The target is a bacterial dTDP-4-dehydrorhamnose 3,5-epimerase.

Target sequence: MKAERLAIPDVILVTPPRFSDNRGFFSETYNFDAMSEAGIKLPFVQDNQSLSRQKGVVRGLHCQLAPYEQGKLVRVTRGAIWDVAVDARTGSPTYGKWVAAELSAENWSQLWVPPGFLHGFVTLEEDTEVQYKCTSLYNKASERAVIWNSPELKIDWPISESEAVLSDKDKVAPHFSEAKGWF

Starting binder: SEQALIYAKHLARKAYQKAEGDPSSSLAERIELQRKVIEAAEKAGILGMLEAYKRVLEKLEAQQ

Predicted starting complex, target first:
Amino acid sequence: MKAERLAIPDVILVTPPRFSDNRGFFSETYNFDAMSEAGIKLPFVQDNQSLSRQKGVVRGLHCQLAPYEQGKLVRVTRGAIWDVAVDARTGSPTYGKWVAAELSAENWSQLWVPPGFLHGFVTLEEDTEVQYKCTSLYNKASERAVIWNSPELKIDWPISESEAVLSDKDKVAPHFSEAKGWF
Amino acid sequence: SEQALIYAKHLARKAYQKAEGDPSSSLAERIELQRKVIEAAEKAGILGMLEAYKRVLEKLEAQQ
Repeated sequence: MKAERLAIPDVILVTPPRFSDNRGFFSETYNFDAMSEAGIKLPFVQDNQSLSRQKGVVRGLHCQLAPYEQGKLVRVTRGAIWDVAVDARTGSPTYGKWVAAELSAENWSQLWVPPGFLHGFVTLEEDTEVQYKCTSLYNKASERAVIWNSPELKIDWPISESEAVLSDKDKVAPHFSEAKGWF
Repeated sequence: SEQALIYAKHLARKAYQKAEGDPSSSLAERIELQRKVIEAAEKAGILGMLEAYKRVLEKLEAQQ
């Protein structure tokens, strides 16, 4: 398995091998020992999947507060996304900084978004399927959101605001300044 | 160890669930479990959330 720490080294890009033959391919998309060796050491307790019909669908930025904080291991089984992690840990040397990676069915890469980070993505293709594993169960009371294009973050989204397709909830999320002390 | 942190967090979540109907319920238990979460994170070298865990402890202690 290939592993690379991004510019915020807590965020890890992993690419499991695929073994192809005349029927298609086989891949261990999650192996606990391989992930632990790469620095992904928390167990996962919930798996989520989304289908986004349109290109330019934005989901995020989201997190859950302690004690329900979530690490996420994100992959794409159909289509492609631009996946973003924002450091929301107060006192971190990278607080308010972000990293991103393209994840696709073609590149087979996965992104580890640790607890204490905001997570979001934009779809780069129609009919994009995203799967991700979470280290903590969903908890409604601890959910928090930041608007995807918060001016403080300066995220270089590969789409314009007019191209973005968001839920009503994500359209009205607060700015990143509201996230002080969340982590 | 990583297992010690996972278990301490599990117990802390259960103590929070007890407090849903009565915010003062389980306060002493939540404080003690939060100290264990901090200790286990330090011992495991899993430090990314350590300051956030300390702030949670401070908020709980302020409720005494």

All structures and outcomes here are computer predictions of binding, and none has been measured.

Problem: The binder's R55, in helix 3, rests against the target's T90 and hydrogen-bonds to the backbone of its F183. What does the substitution R55T do?

Solution: It is predicted to weaken binding relative to the starting design, which remains the incumbent, or best design so far. The candidate has no reliable placement on the target. Threonine is probably too short to reach the backbone that arginine bonds to.

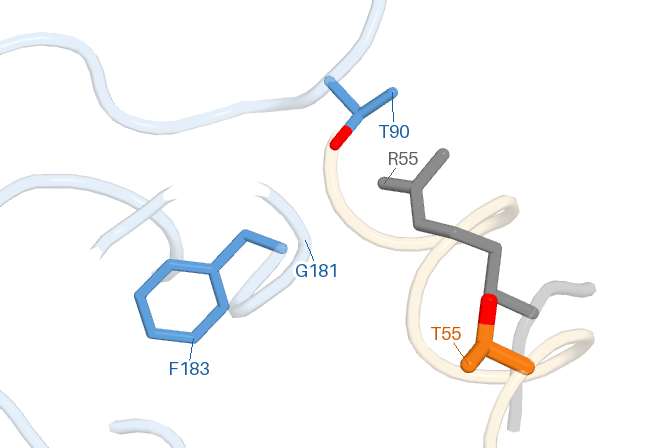
R55T near the target's T90, G181 and F183, with the old side chain gray, the new one orange and target residues blue. Throughout, dashed lines are the polar contacts of just the one model drawn; the description keeps to bonds found in a majority of the models.

Problem: The binder's E2 forms a salt bridge with the target's K41, R13 lies against the target's P67, and Y53 hydrogen-bonds to the target's E69. How do E2D, R13H and Y53H fare together?

Solution: The trio is expected to hurt, and the binder's position becomes uncertain. Each substitution shortens a contacting side chain, which may put partners out of reach, but none can be blamed individually.

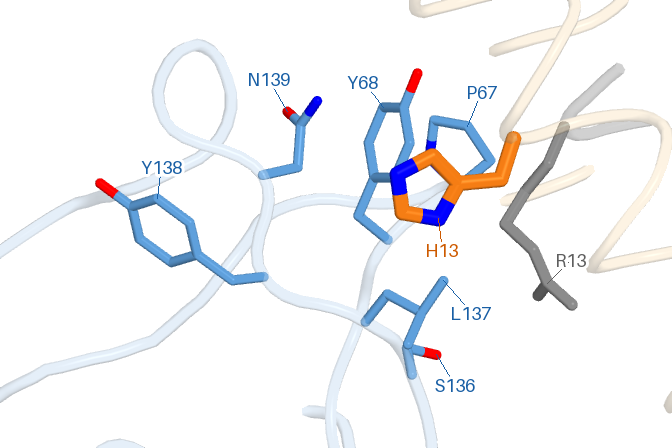
R13H with target residues including P67, Y68 and S136.

Problem: Valine is a small, branched, nonpolar residue. What happens when R55V puts it in place of the arginine touching the target's T90 and F183?

Solution: The substitution is predicted to be very harmful, leaving no dependable binding arrangement. Valine's side chain has neither arginine's length nor any means of hydrogen bonding, which likely explains the loss.

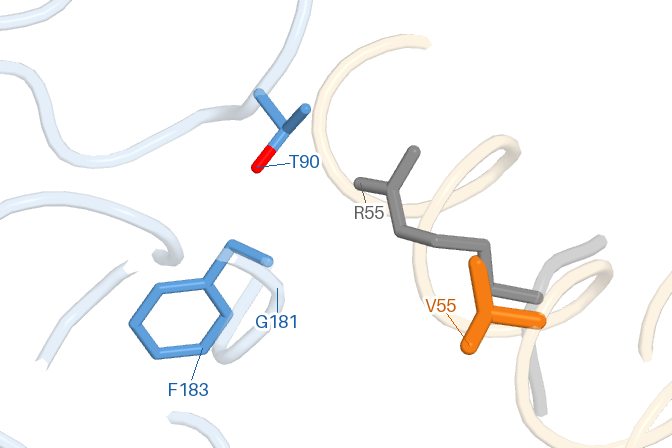
R55V laid onto the incumbent's pose, near the target's T90, G181 and F183.

Problem: D22 sits in a binder loop and has no lasting contact with the target. Does removing its charge with D22N matter?

Solution: It is predicted to be harmless but no help, so the incumbent stays. N22 is no more engaged with the target than the aspartate. Elsewhere, the salt bridge from the binder's E2 to the target's K41 disappears, suggesting that this pairing is not essential.

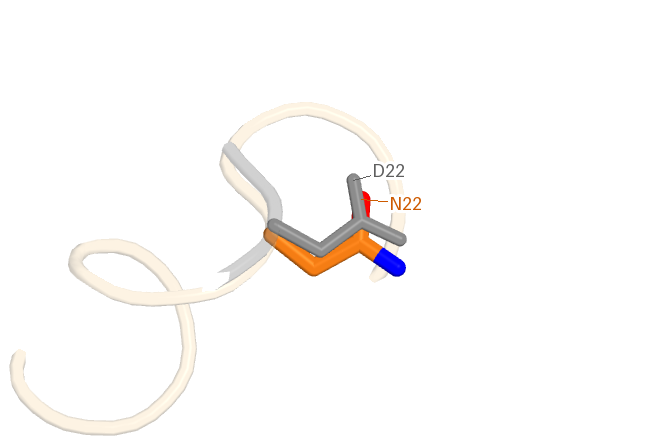
D22N, with no target residue close enough to draw.

Problem: In binder helix 3, E51 grazes the target's T90, Y53 bonds to its E69, and R55 bonds to its F183 backbone. What comes of combining E51D, Y53K and R55K?

Solution: Binding is predicted to weaken sharply, and no convincing complex emerges. Lysine could in principle pair with the target's E69 or donate a hydrogen bond to backbone, but it lacks tyrosine's ring and arginine's broad, flat tip. The three effects cannot be separated.

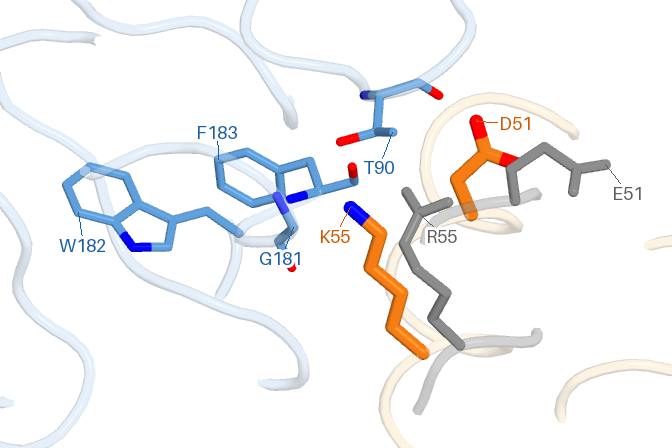
R55K and E51D laid onto the incumbent's pose, near the target's T90, G181, W182 and F183.

Problem: The binder's R55 offers both a long chain to lie against the target's T90 and a polar tip for the F183 backbone. How does R55M, which is long but nonpolar, compare?

Solution: It is expected to hurt badly, with the binder finding no clear seat. Length alone seems insufficient. Taken with threonine and valine, this suggests that the position needs reach and hydrogen-bond donors together.

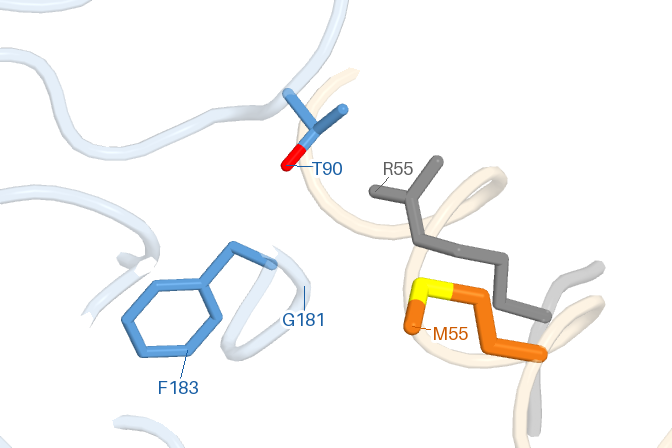
R55M laid onto the incumbent's pose, beside the target's T90, G181 and F183.

Problem: The binder's Y53 hydrogen-bonds to the target's negatively charged E69. What follows when Y53R places a positive charge there?

Solution: The prediction is much weaker binding, with no trustworthy placement. An opposite charge is apparently not enough: a rigid ring may present its hydroxyl to E69 in a way that flexible arginine cannot copy.

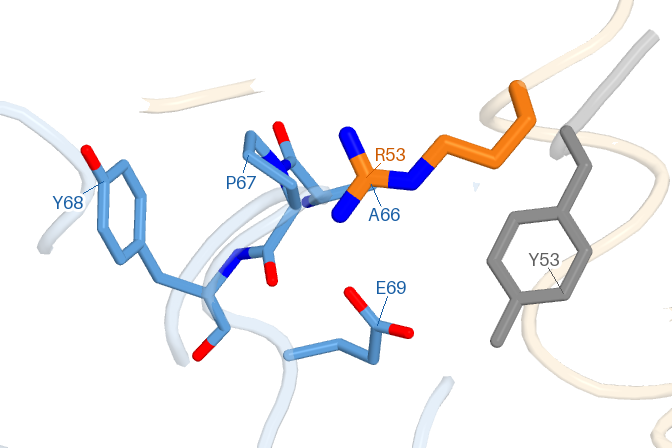
Y53R laid onto the incumbent's pose, near the target's A66, P67, Y68 and E69.

Problem: Serine is small and can donate a hydrogen bond. What is the effect of R55S on a binder whose arginine contacts the target's T90 and F183?

Solution: This candidate is predicted to bind more weakly, and its position is unresolved. As with threonine, the hydroxyl probably sits too close to the helix to reach the target's backbone.

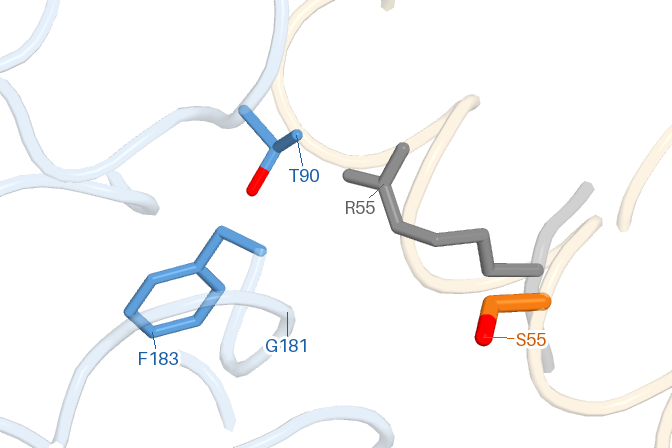
R55S laid onto the incumbent's pose, near the target's T90, G181 and F183.

Problem: Along binder helix 1, E2 pairs with the target's K41, R13 meets its P67, and Q17 just brushes its Y68. What do E2D, R13Y and Q17T do as a set?

Solution: They are predicted to be harmful, yielding no credible docked structure. Both candidates carrying E2D and a replacement for R13 fall behind, so either change could be responsible, and Q17T may contribute here too.

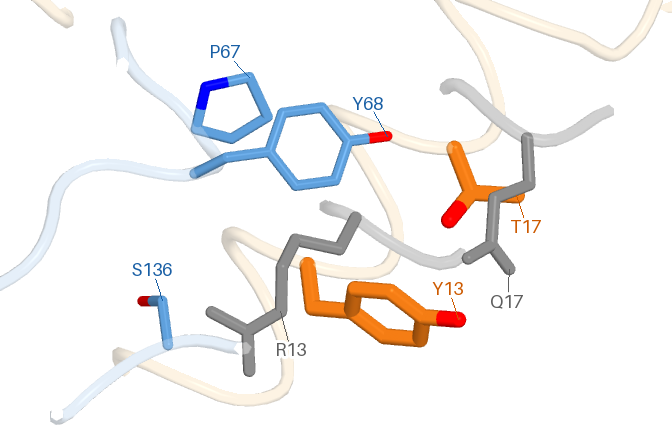
R13Y and Q17T laid onto the incumbent's pose, by the target's P67, Y68 and S136.

Problem: The binder's Q17 skims the target's Y68, Q34 in helix 2 has no stable target contact, and E51 lightly touches the target's T90. How does a candidate with Q17M, Q34M and E51P perform?

Solution: It is predicted to strengthen binding greatly and becomes the incumbent, carrying all three substitutions forward. M17 now packs against the target's Y68 and M34 against its P67, while P51 makes no consistent contact. Flexible, nonpolar methionine suits the faces of such rings, a plausible source of the gain, although no substitution is tested alone.

Other contacts shift as well. The binder's Q3 gains the target's F32, and I6 moves from the target's P43 to K41 and L42. The binder's R13 and R55 stop packing against P67 and T90, respectively.

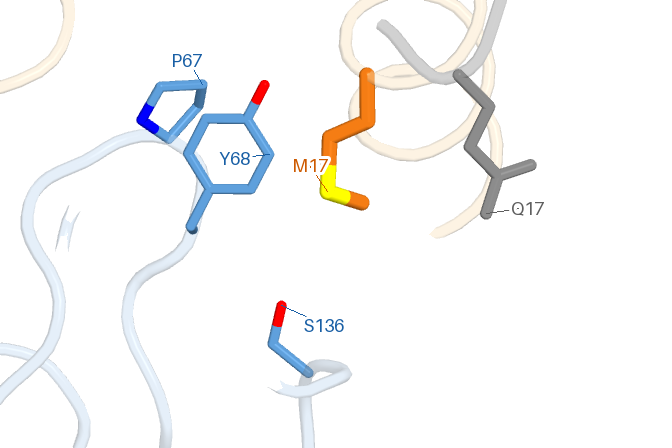
Q17M near the target's P67, Y68 and S136, with the old binder laid onto the new pose.

Problem: In this incumbent, the binder's Y53 nestles against the target's A66, P67 and E69 and hydrogen-bonds to E69. What does Y53F, which removes only the hydroxyl, do?

Solution: It is expected to hurt severely, and the complex is no longer well defined. Since the ring remains, the hydroxyl's bond to E69 appears crucial. Given the arginine result, this site seems to need both ring and donor.

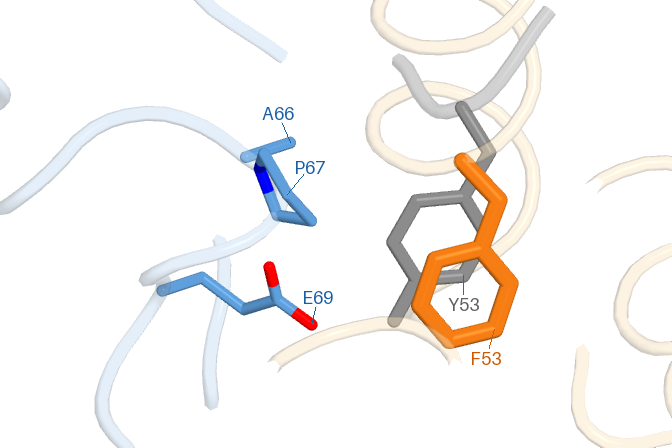
Y53F laid onto the incumbent's pose, beside the target's A66, P67 and E69.

Problem: The binder's E20, in helix 1, lies against the target's Y68 and hydrogen-bonds to it. What happens when E20D shortens it by one carbon?

Solution: The substitution is predicted to be helpful, and the incumbent now includes it. D20 keeps the hydrogen bond but gives up the packing. A shorter side chain may sacrifice less freedom in forming that bond, though the contacts alone do not explain the gain.

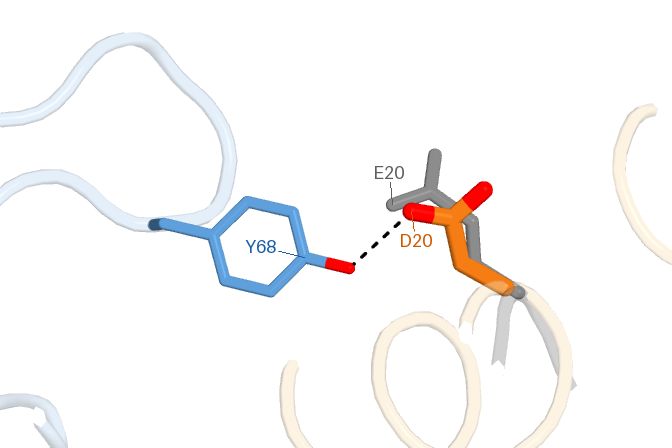
E20D next to the target's Y68.

Problem: The binder's H10 touches the target's P43, D20 bonds to its Y68, and M49 fits against its E69, P115 and F183. How do H10F, D20L and M49W fare?

Solution: Together they are predicted to be very harmful, and the binder cannot be placed with confidence. Leucine cannot hydrogen-bond to Y68, and tryptophan may be too bulky for methionine's site. Either could matter, as could H10F.

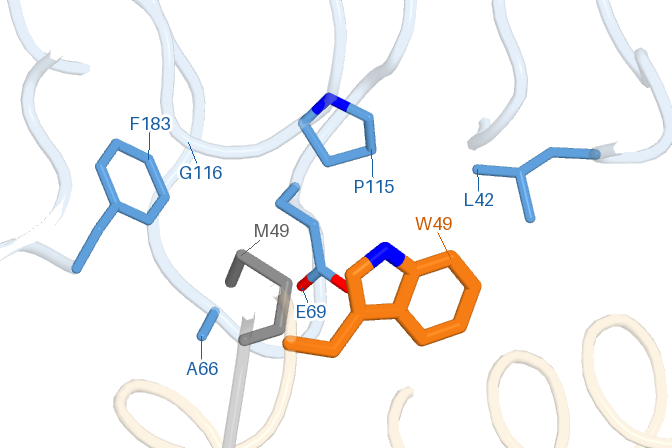
M49W laid onto the incumbent's pose, among target residues including E69, P115 and F183.

Problem: The binder's E2 forms a salt bridge with the target's K41, Q3 rests on its F32, and A52 sits against its F183. What results from E2Q, Q3W and A52L?

Solution: A large loss of binding is predicted, with no settled arrangement. Leucine may crowd a gap suited to alanine, but the lost charge at position 2 and the added bulk at position 3 are also possible causes.

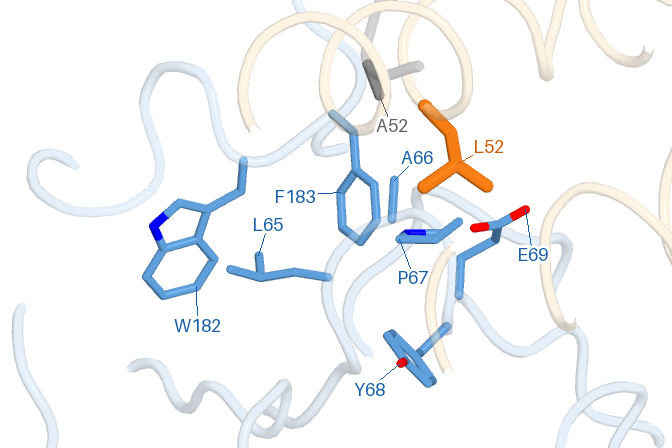
A52L laid onto the incumbent's pose, near target residues including A66, E69 and F183.

Problem: The binder's M34 leans on the target's P67. What is the effect of M34R?

Solution: It is predicted to weaken binding drastically, leaving the docking in doubt. Proline's ring offers a charged group no partner. With glutamine also failing to make steady contact here, the site likely prefers a nonpolar side chain.

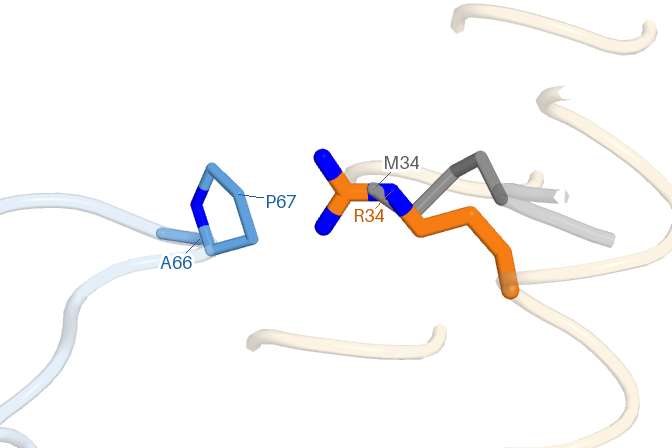
M34R near the target's A66 and P67.

Problem: The binder's R55 now packs against the target's G181 and hydrogen-bonds to the backbone of both G181 and F183. What does R55S do in this setting?

Solution: The substitution is expected to hurt greatly, and again no reliable complex forms. Serine presumably cannot span the distance, and the improvements elsewhere do not compensate.

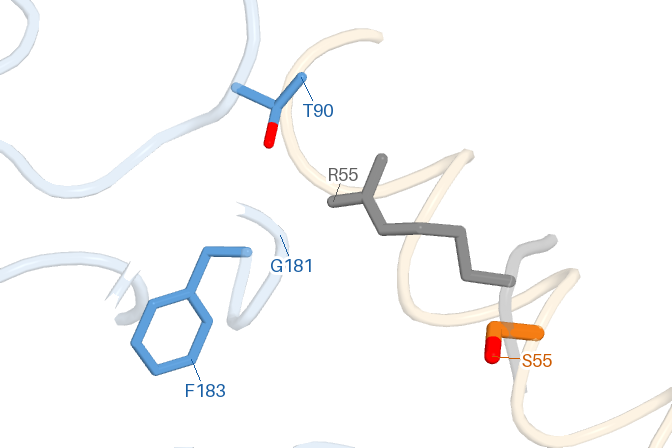
R55S with the target's T90, G181 and F183.

Problem: The binder's K9, in helix 1, forms a salt bridge with the target's E69. How does K9H compare?

Solution: It is expected to help, and this candidate becomes the incumbent. H9 has no persistent target contact, so the contacts at this position do not account for the gain. The lysine's salt bridge appears dispensable.

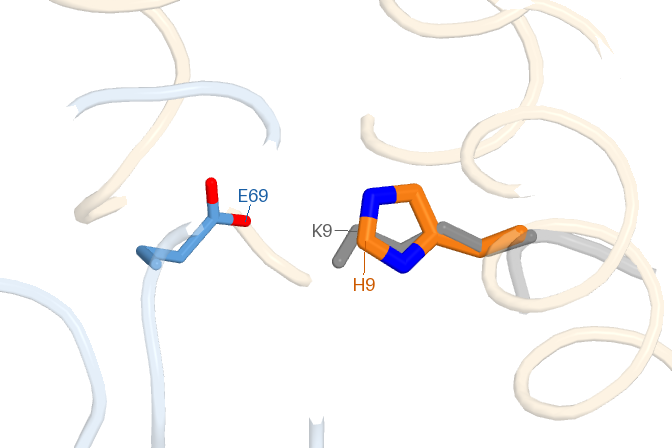
K9H near the target's E69.

The best design overall carries K9H, Q17M, E20D, Q34M and E51P. It is predicted to bind far more strongly than the starting design, with a confidently modelled interface.

Final binder: SEQALIYAHHLARKAYMKADGDPSSSLAERIELMRKVIEAAEKAGILGMLPAYKRVLEKLEAQQ

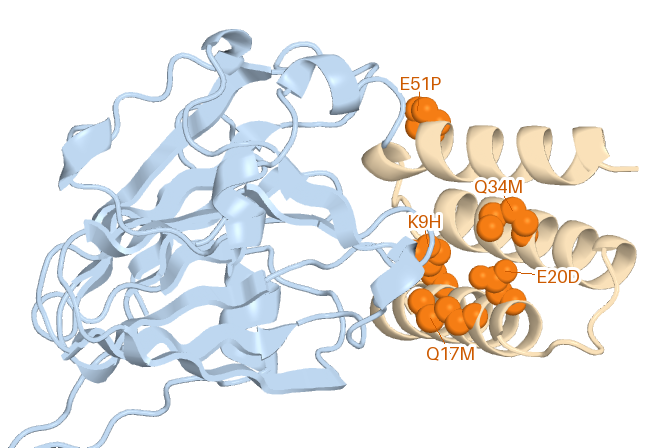
The final complex, with the target pale blue, the binder pale orange and side chains that differ from the start as orange spheres.

The predictions favor a binder that grips the target's A66–E69 loop and its tail at G181–F183. The clearest requirements are tyrosine at binder position 53, packing on the loop and bonding to E69, and arginine at 55, reaching the tail's backbone. Methionine at 34 suits the target's P67, and aspartate at 20 suits its Y68.

Other binder contacts are less directly tested. M17 covers the target's Y68, Y16 meets P67, V56 meets A66, and M49 and the small A52 lie against F183. In the final design, the binder's R13 forms a salt bridge with the target's E69 and hydrogen-bonds to S136 and the backbone of P67 and E69. The binder's E2, Q3, I6 and H10 line a second target patch, comprising F32 and K41–P43.

The predictions argue against shortening R55 or removing its polar tip, losing the ring or hydroxyl of Y53, and placing a positive charge at 34. More tentatively, they discourage extra bulk at 49 and 52. They also favor histidine over lysine at 9, so a salt bridge is not always worth keeping.